Student: The target is Stage 0 sporulation protein A homolog, from Bacillota: MEENILIVEDEERMRKLISAYLKKDGYNTLEAKNGSEAIKIFNSNETILIVLDIMMPLIDGFDVCRYIRKNSDVPIIILTAKAEEDDKLLGYELGADDYITKPFSPKILVAKTKALLKRYHGENESNNIDFHGISINELSHEVKIDNKEIYLSPKEFDLLLYFIKNKGIVLSRNKILDGVWGMDYYGDLRTVDTHIKRLREKLMDKAHLISTVRGSGYKLEVKK

The starting design is a 63-residue minibinder: DEESEEERERRELREVVRESLDDPPYGPFDADMFEFFIELFEPLGDPQSRELIRELRRRLAAL

In silico complex, binder last:
Amino acid sequence: MEENILIVEDEERMRKLISAYLKKDGYNTLEAKNGSEAIKIFNSNETILIVLDIMMPLIDGFDVCRYIRKNSDVPIIILTAKAEEDDKLLGYELGADDYITKPFSPKILVAKTKALLKRYHGENESNNIDFHGISINELSHEVKIDNKEIYLSPKEFDLLLYFIKNKGIVLSRNKILDGVWGMDYYGDLRTVDTHIKRLREKLMDKAHLISTVRGSGYKLEVKK
Amino acid sequence: DEESEEERERRELREVVRESLDDPPYGPFDADMFEFFIELFEPLGDPQSRELIRELRRRLAAL
């Protein structure tokens, strides 16, 4: 089975360099020079991961990311400018799975790609956890609502699992950020709000189990 | 002119790498990037690749 990675980048030299990094490690690549081409290629091909530069003109990376996330849970790695030029929009609007700041090492790109693909495609069948119609398998990443499988992005899965492991506890946005994104992630707290919104949308009639506790954070609970 | 797709892609990549040495799109190459492209082109053996490898090695040595 061919493993196609879609590279979305308007700068031809960057696009070709990224492709070379990934091909050296055995992946097939598909290239898109703008958002319109990215969406067309994504709709017509099997894609296992997307590398997306958000600094594209016209249809910018935010629009591509929103489109893909609305239609798919495929892993997305965002390429972004240096840390001071990281902006609140990356954490607020995107729902991406990982980020890499430019300039970056080929080794870092390949390592992050492998980690996301291994995690997203895990195949073990133990450690089911059930909560009021939500069923999670921690090892296989399989999620079911009333026995019907649903698909979450890697970060949405981590978020749901974190809530389930902390059910009944009010979790502040800082605690959620640390627990799901890690203690060394310094992104915007609105990243949490964005992912909770996307998670609620995918939980459908179980969305009510994640409660907003005004001024305090969020809690997974069954309301009376 | 019957350049194969593989030959065209190889030529285009050499051009991209050479241009990026003089006008890098997201910062100067570090040692890892030089070593990556040297390793990538070395098995090809054609004259244009050997010439590029010499330049990559010269710049790596100047770091």
């Amino acid at each position: 089975m061919e493993e196609n990675i879609l590279i979305v980048e308007d700068e031809e030299r960057m696009r070709k360099l990224i492709s070379a990094y990934l091909k050296k490690d055995g992946y097939n690549t598909l290239e898109a020079k703008n958002g319109s081409e990215a969406i067309k290629i994504f709709n017509s091909n099997e894609t296992i991961l997307i590398v997306l530069d958000i600094m594209m003109p016209l249809i910018d990376g935010f629009d591509v990311c929103r489109y893909i996330r609305k239609n798919s849970d495929v892993p997305i790695i965002i390429l972004t400018a240096k840390a001071e030029e990281d902006d609140k929009l990356l954490g607020y609007e995107l729902g991406a799975d990982d980020y890499i700041t430019k300039p970056f090492s080929p080794k870092i790109l390949v390592a992050k790609t492998k980690a996301l693909l291994k995690r997203y495609h895990g195949e073990n069948e133990s450690n089911n956890i059930d909560f009021h119609g939500i069923s999670i398998n921690e090892l296989s990443h399989e999620v079911k609502i009333d026995n019907k499988e649903i698909y979450l992005s890697p970060k949405e899965f981590d978020l749901l699992l974190y809530f389930i492991k902390n059910k009944g506890i009010v979790l502040s946005r800082n605690k959620i950020l640390d627990g799901v994104w890690g203690m060394d992630y310094y992104g915007d707290l609105r990243t949490v709000d964005t992912h909770i919104k996307r998670l609620r949308e995918k939980l459908m009639d179980k969305a009510h189990l994640i409660s907003t506790v005004r001024g305090s954070g969020y809690k997974l609970e069954v309301k009376k | 002119d019957e350049e194969s797709e593989e030959e065209r892609e190889r030529r285009e990549l050499r051009e991209v790498v050479r241009e990026s040495l003089d006008d890098p799109p997201y910062g100067p190459f570090d040692a890892d990037m030089f070593e990556f492209f040297i390793e990538l082109f070395e098995p090809l053996g054609d004259p244009q690749s050997r010439e590029l490898i010499r330049e990559l090695r010269r710049r790596l040595a100047a770091l």

Where do they meet?

Tutor: The structures are computed, and every change in binding we discuss is a prediction rather than a measurement. The target offers a largely nonpolar patch of Met14, Leu17, Ala20, Tyr21 and Pro106, bordered by Arg13, Lys24 and Lys107. The binder covers it with Leu13 and Val16 from its first helix, Tyr26 from a loop, and Met33, Phe36 and Phe37 from its second helix. Binder Asp23, Glu39 and Asp32 form salt bridges with those border residues, respectively.

Student: What happens with isoleucine in place of the binder's Met33?

Tutor: Predicted binding is stronger, and this becomes the running best. Both side chains rest on target Pro106, where the more rigid isoleucine may fit better. Elsewhere, binder Tyr26 gains hydrogen bonds to target Glu9 and Lys102, and binder Phe29 replaces it against target Leu17. Binder Glu19 loses a backbone hydrogen bond to target Arg13.

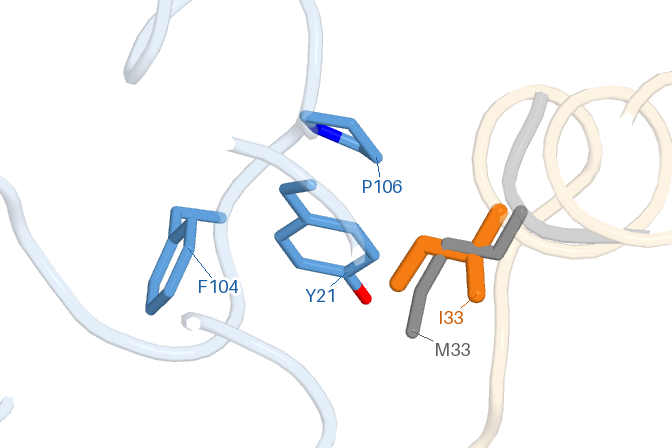
Isoleucine (orange) in place of Met33 (gray), with target Tyr21, Phe104 and Pro106 in blue. In every panel, a dashed line is a polar contact in that particular model; the text follows the consensus of the predictions, so the two can differ.

Student: And serine in place of Pro25, in the binder's loop?

Tutor: That is predicted to be very damaging. Pro25 lies against target Met14, and with serine the binder has no reliable placement. Proline restricts the backbone, so it may hold the loop in a useful shape.

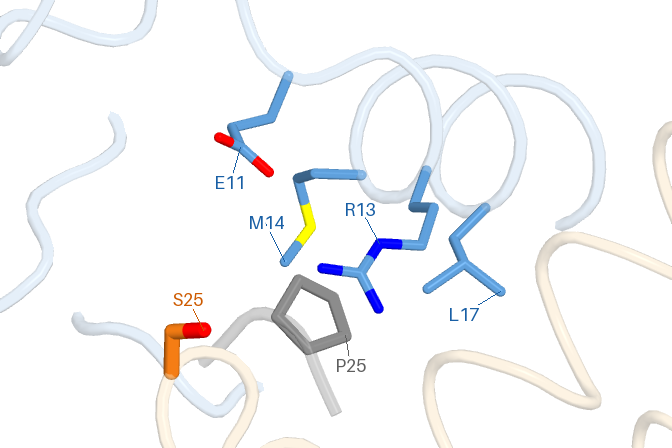
Serine in place of Pro25, with target Glu11, Arg13, Met14 and Leu17.

Student: What about lysine in place of Phe37, in the second helix?

Tutor: Predicted binding is much weaker. The ring sits against target Leu17 and Tyr21, and no convincing complex emerges without it. Lysine probably brings a charge onto a surface suited to nonpolar packing.

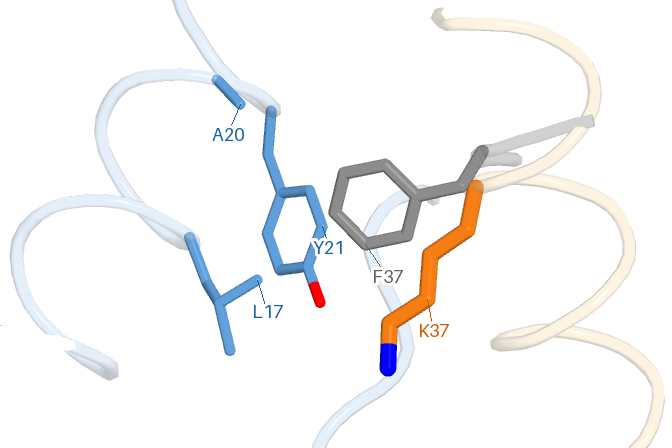
Lysine in place of Phe37, overlaid on the earlier pose, with target Leu17, Ala20 and Tyr21.

Student: The next step puts proline in place of Phe36 and threonine in place of Leu40.

Tutor: Together they are predicted to be severely damaging. Phe36 contacts target Ala20, Tyr21, Lys24 and Pro106, while Leu40 leans on that same lysine. The variant's position is uncertain. Both replacements are smaller, and proline may disrupt the second helix, but their effects cannot be separated.

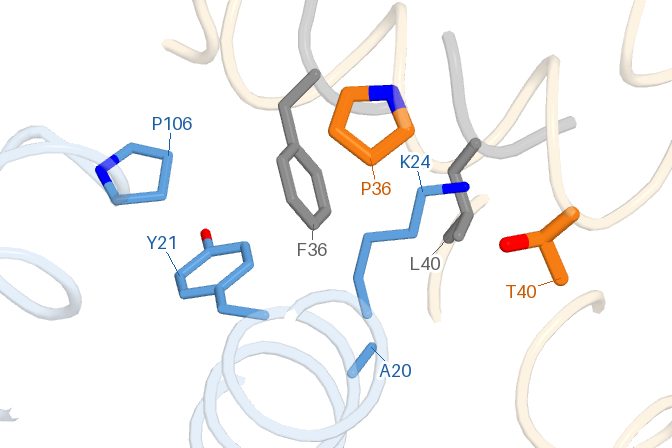
Proline in place of Phe36 and threonine in place of Leu40, with target Ala20, Tyr21, Lys24 and Pro106.

Student: How about arginine in place of Leu13, with proline in place of Phe37?

Tutor: Predicted binding is far weaker. Leu13 covers target Ala20, and Phe37 covers target Leu17 and Tyr21, whereas the variant finds no dependable fit. Lost nonpolar packing, a distorted helix or an added charge near the target's lysines could each contribute.

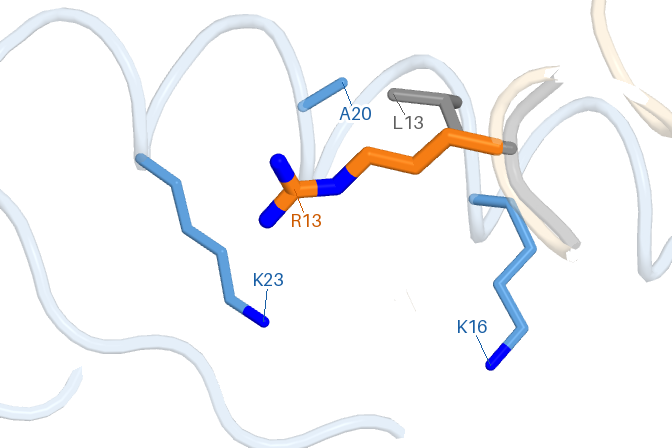
Arginine in place of Leu13, overlaid on the earlier pose, with target Lys16, Ala20 and Lys23.

Student: And arginine in place of Pro25?

Tutor: It is predicted to be damaging, though less so than serine. Proline's contact with target Met14 again gives way to an uncertain placement. Two such different replacements suggest that proline's shape matters here.

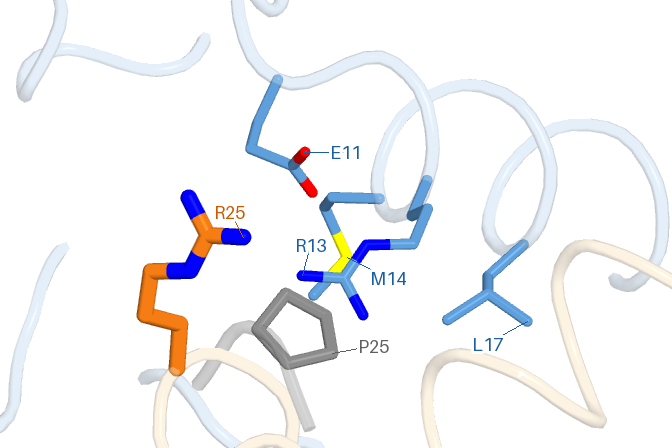
Arginine in place of Pro25, overlaid on the earlier pose, with target Glu11, Arg13, Met14 and Leu17.

Student: What follows from isoleucine in place of Asp23 and tryptophan in place of Ile33?

Tutor: The pair is predicted to be advantageous, and both mutations enter the running best. In the loop, position 23 gives up its salt bridge to target Arg13 but keeps the backbone hydrogen bond. Trp33 retains the contact with target Pro106 and also reaches target Tyr21, packing against it and forming a hydrogen bond. Binder Tyr26 loses its bonds to target Glu9 and Lys102, and binder Phe29 leaves target Leu17. This step alone cannot tell us which mutation helps.

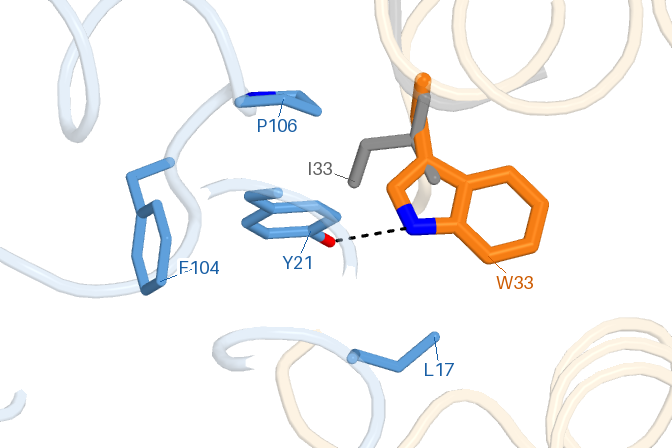
Tryptophan in place of Ile33, with target Leu17, Tyr21, Phe104 and Pro106.

Student: What does tyrosine in place of Pro28 do in the loop?

Tutor: It makes predicted binding weaker. Either residue only grazes target Pro103, so the contacts do not explain the difference.

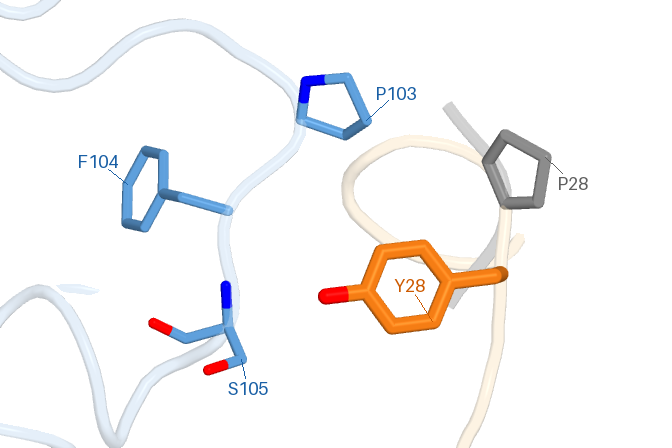
Tyrosine in place of Pro28, with target Pro103, Phe104 and Ser105.

Student: Suppose isoleucine goes back in place of Trp33, while Ile23 stays.

Tutor: Predicted binding becomes much weaker. Isoleucine still meets target Pro106, but the packing and hydrogen bond with target Tyr21 disappear. A regained contact between binder Pro25 and target Met14 does not compensate. This isolates position 33 and suggests that tryptophan drives the pair's gain.

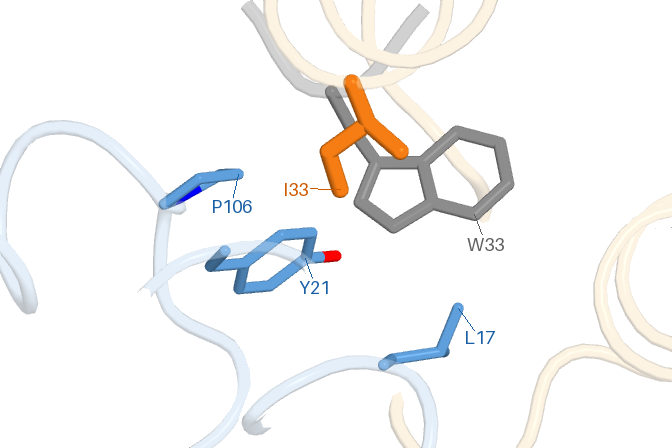
Isoleucine in place of Trp33, with target Leu17, Tyr21 and Pro106.

Student: And threonine in place of Ser20, in the binder's first helix?

Tutor: This mutation is predicted to be advantageous and joins the running best. Serine forms a hydrogen bond with target Arg13, whereas threonine packs against it. The extra methyl group may suit the nonpolar stretch of arginine's side chain, so giving up a hydrogen bond need not be costly.

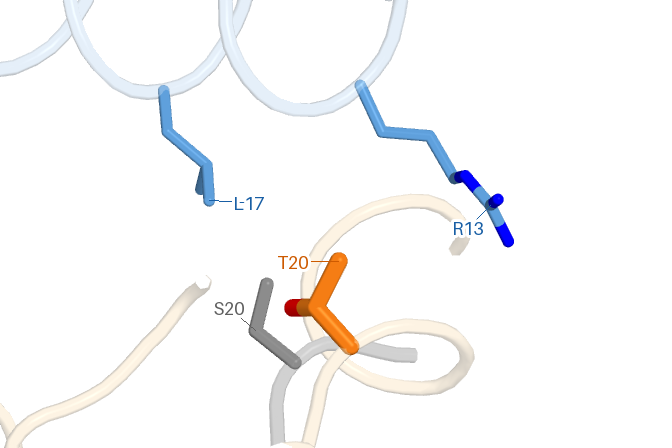
Threonine in place of Ser20, with the old binder overlaid on the new pose beside target Arg13 and Leu17.

Student: With Thr20 present, what does isoleucine in place of Trp33 do?

Tutor: It is again predicted to be highly damaging. Tryptophan bonds to target Tyr21 and rests on target Pro106, and this time the isoleucine variant cannot be placed reliably. Isoleucine improves on the original methionine, but it lacks the reach and the ring NH that seem to favor tryptophan.

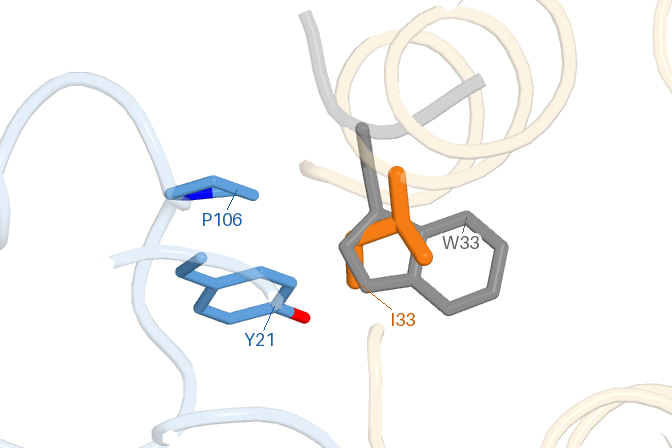
Isoleucine in place of Trp33, with target Tyr21 and Pro106.

Student: What about tyrosine in place of Phe36?

Tutor: Predicted binding is far weaker. Phenylalanine nestles among target Ala20, Tyr21, Lys24 and Pro106, and adding just a hydroxyl leaves the complex poorly defined. That group may lack room, or be buried without a hydrogen-bond partner.

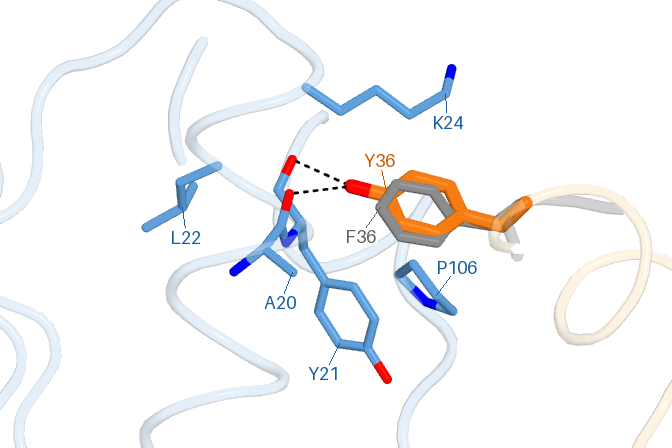
Tyrosine in place of Phe36, with target Ala20, Tyr21, Leu22, Lys24 and Pro106.

Student: How does tyrosine in place of Pro28 fare in the present running best?

Tutor: Here it is predicted to be very damaging. Pro28 now lies against target Pro103, Phe104 and Ser105, while tyrosine only brushes Pro103. The binder shifts, its Glu19 leaves target Arg13, and its Tyr26 loses both packing and a hydrogen bond with target Glu11. The cost of a mutation can thus depend on the design that receives it.

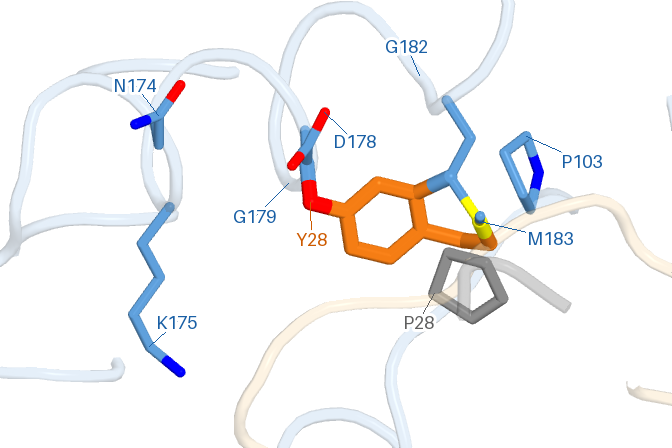
Tyrosine in place of Pro28, with the old binder overlaid on the new pose and target residues including Pro103, Lys175 and Asp178.

Student: And isoleucine in place of Pro28?

Tutor: Much weaker binding is predicted. Isoleucine keeps target Pro103 but misses Phe104 and Ser105. The binder moves again, separating its Thr20 from target Arg13 and its Tyr26 from target Glu11. Taken with tyrosine, this suggests that the loop needs proline's geometry more than nonpolar bulk.

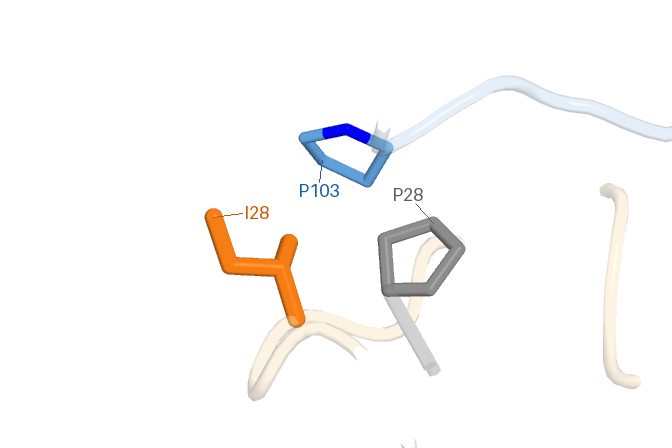
Isoleucine in place of Pro28, with the old binder overlaid on the new pose beside target Pro103.

Student: What about aspartate in place of Glu19, with leucine in place of Gly27?

Tutor: The combination is predicted to be strongly damaging. Glu19, in the first helix, rests on target Arg13, and Gly27, in the loop, skims target Pro103. No trustworthy arrangement emerges for the variant. Aspartate may be too short, or leucine may strain a turn suited to glycine, but neither is tested alone.

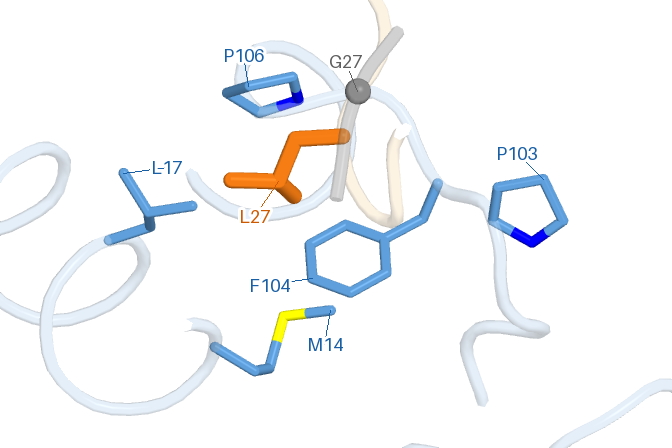
Leucine in place of Gly27, with target Met14, Leu17, Pro103, Phe104 and Pro106.

Student: Which design comes out best overall?

Tutor: The one with Thr20, Ile23 and Trp33, whose predicted binding is much stronger than the starting design's: DEESEEERERRELREVVRETLDIPPYGPFDADWFEFFIELFEPLGDPQSRELIRELRRRLAAL

Its interface is modelled with confidence and extends to another part of the target, with binder Ser4 meeting target Gly168, binder Arg10 meeting target Lys165, Asn166 and Ile169, and binder Glu42 meeting target Lys175. No step tests those contacts directly.

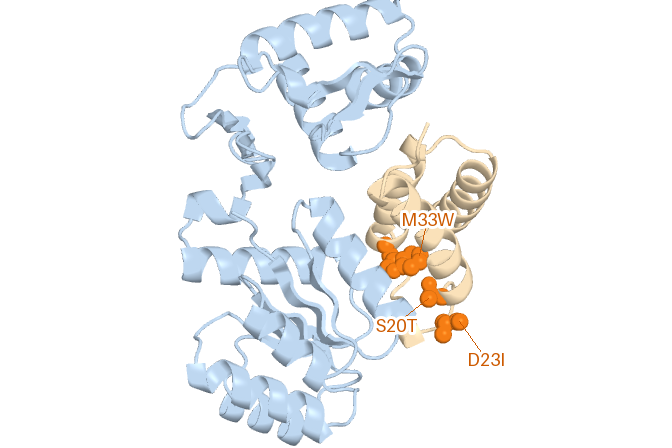
The whole final complex, with the target pale blue, the binder pale orange and side chains that differ from the start as orange spheres.

Student: So what does this target want from a binder?

Tutor: The predictions favor an aromatic helix face over target Leu17, Ala20, Tyr21 and Pro106. That means phenylalanines at binder positions 36 and 37, and tryptophan at 33 to combine packing with a hydrogen bond. They also favor threonine at 20 against target Arg13, and prolines at 25 and 28 around the loop's Tyr26. Binder Asp32 and Glu39 pair with target Lys107 and Lys24 at the rim, though their contribution is untested.

The predictions argue against a positive charge at 37, a ring hydroxyl at 36, trading Trp33 for isoleucine and replacing either of those loop prolines. Proline at 36 or 37 also looks unfavorable, although that evidence comes only from paired mutations.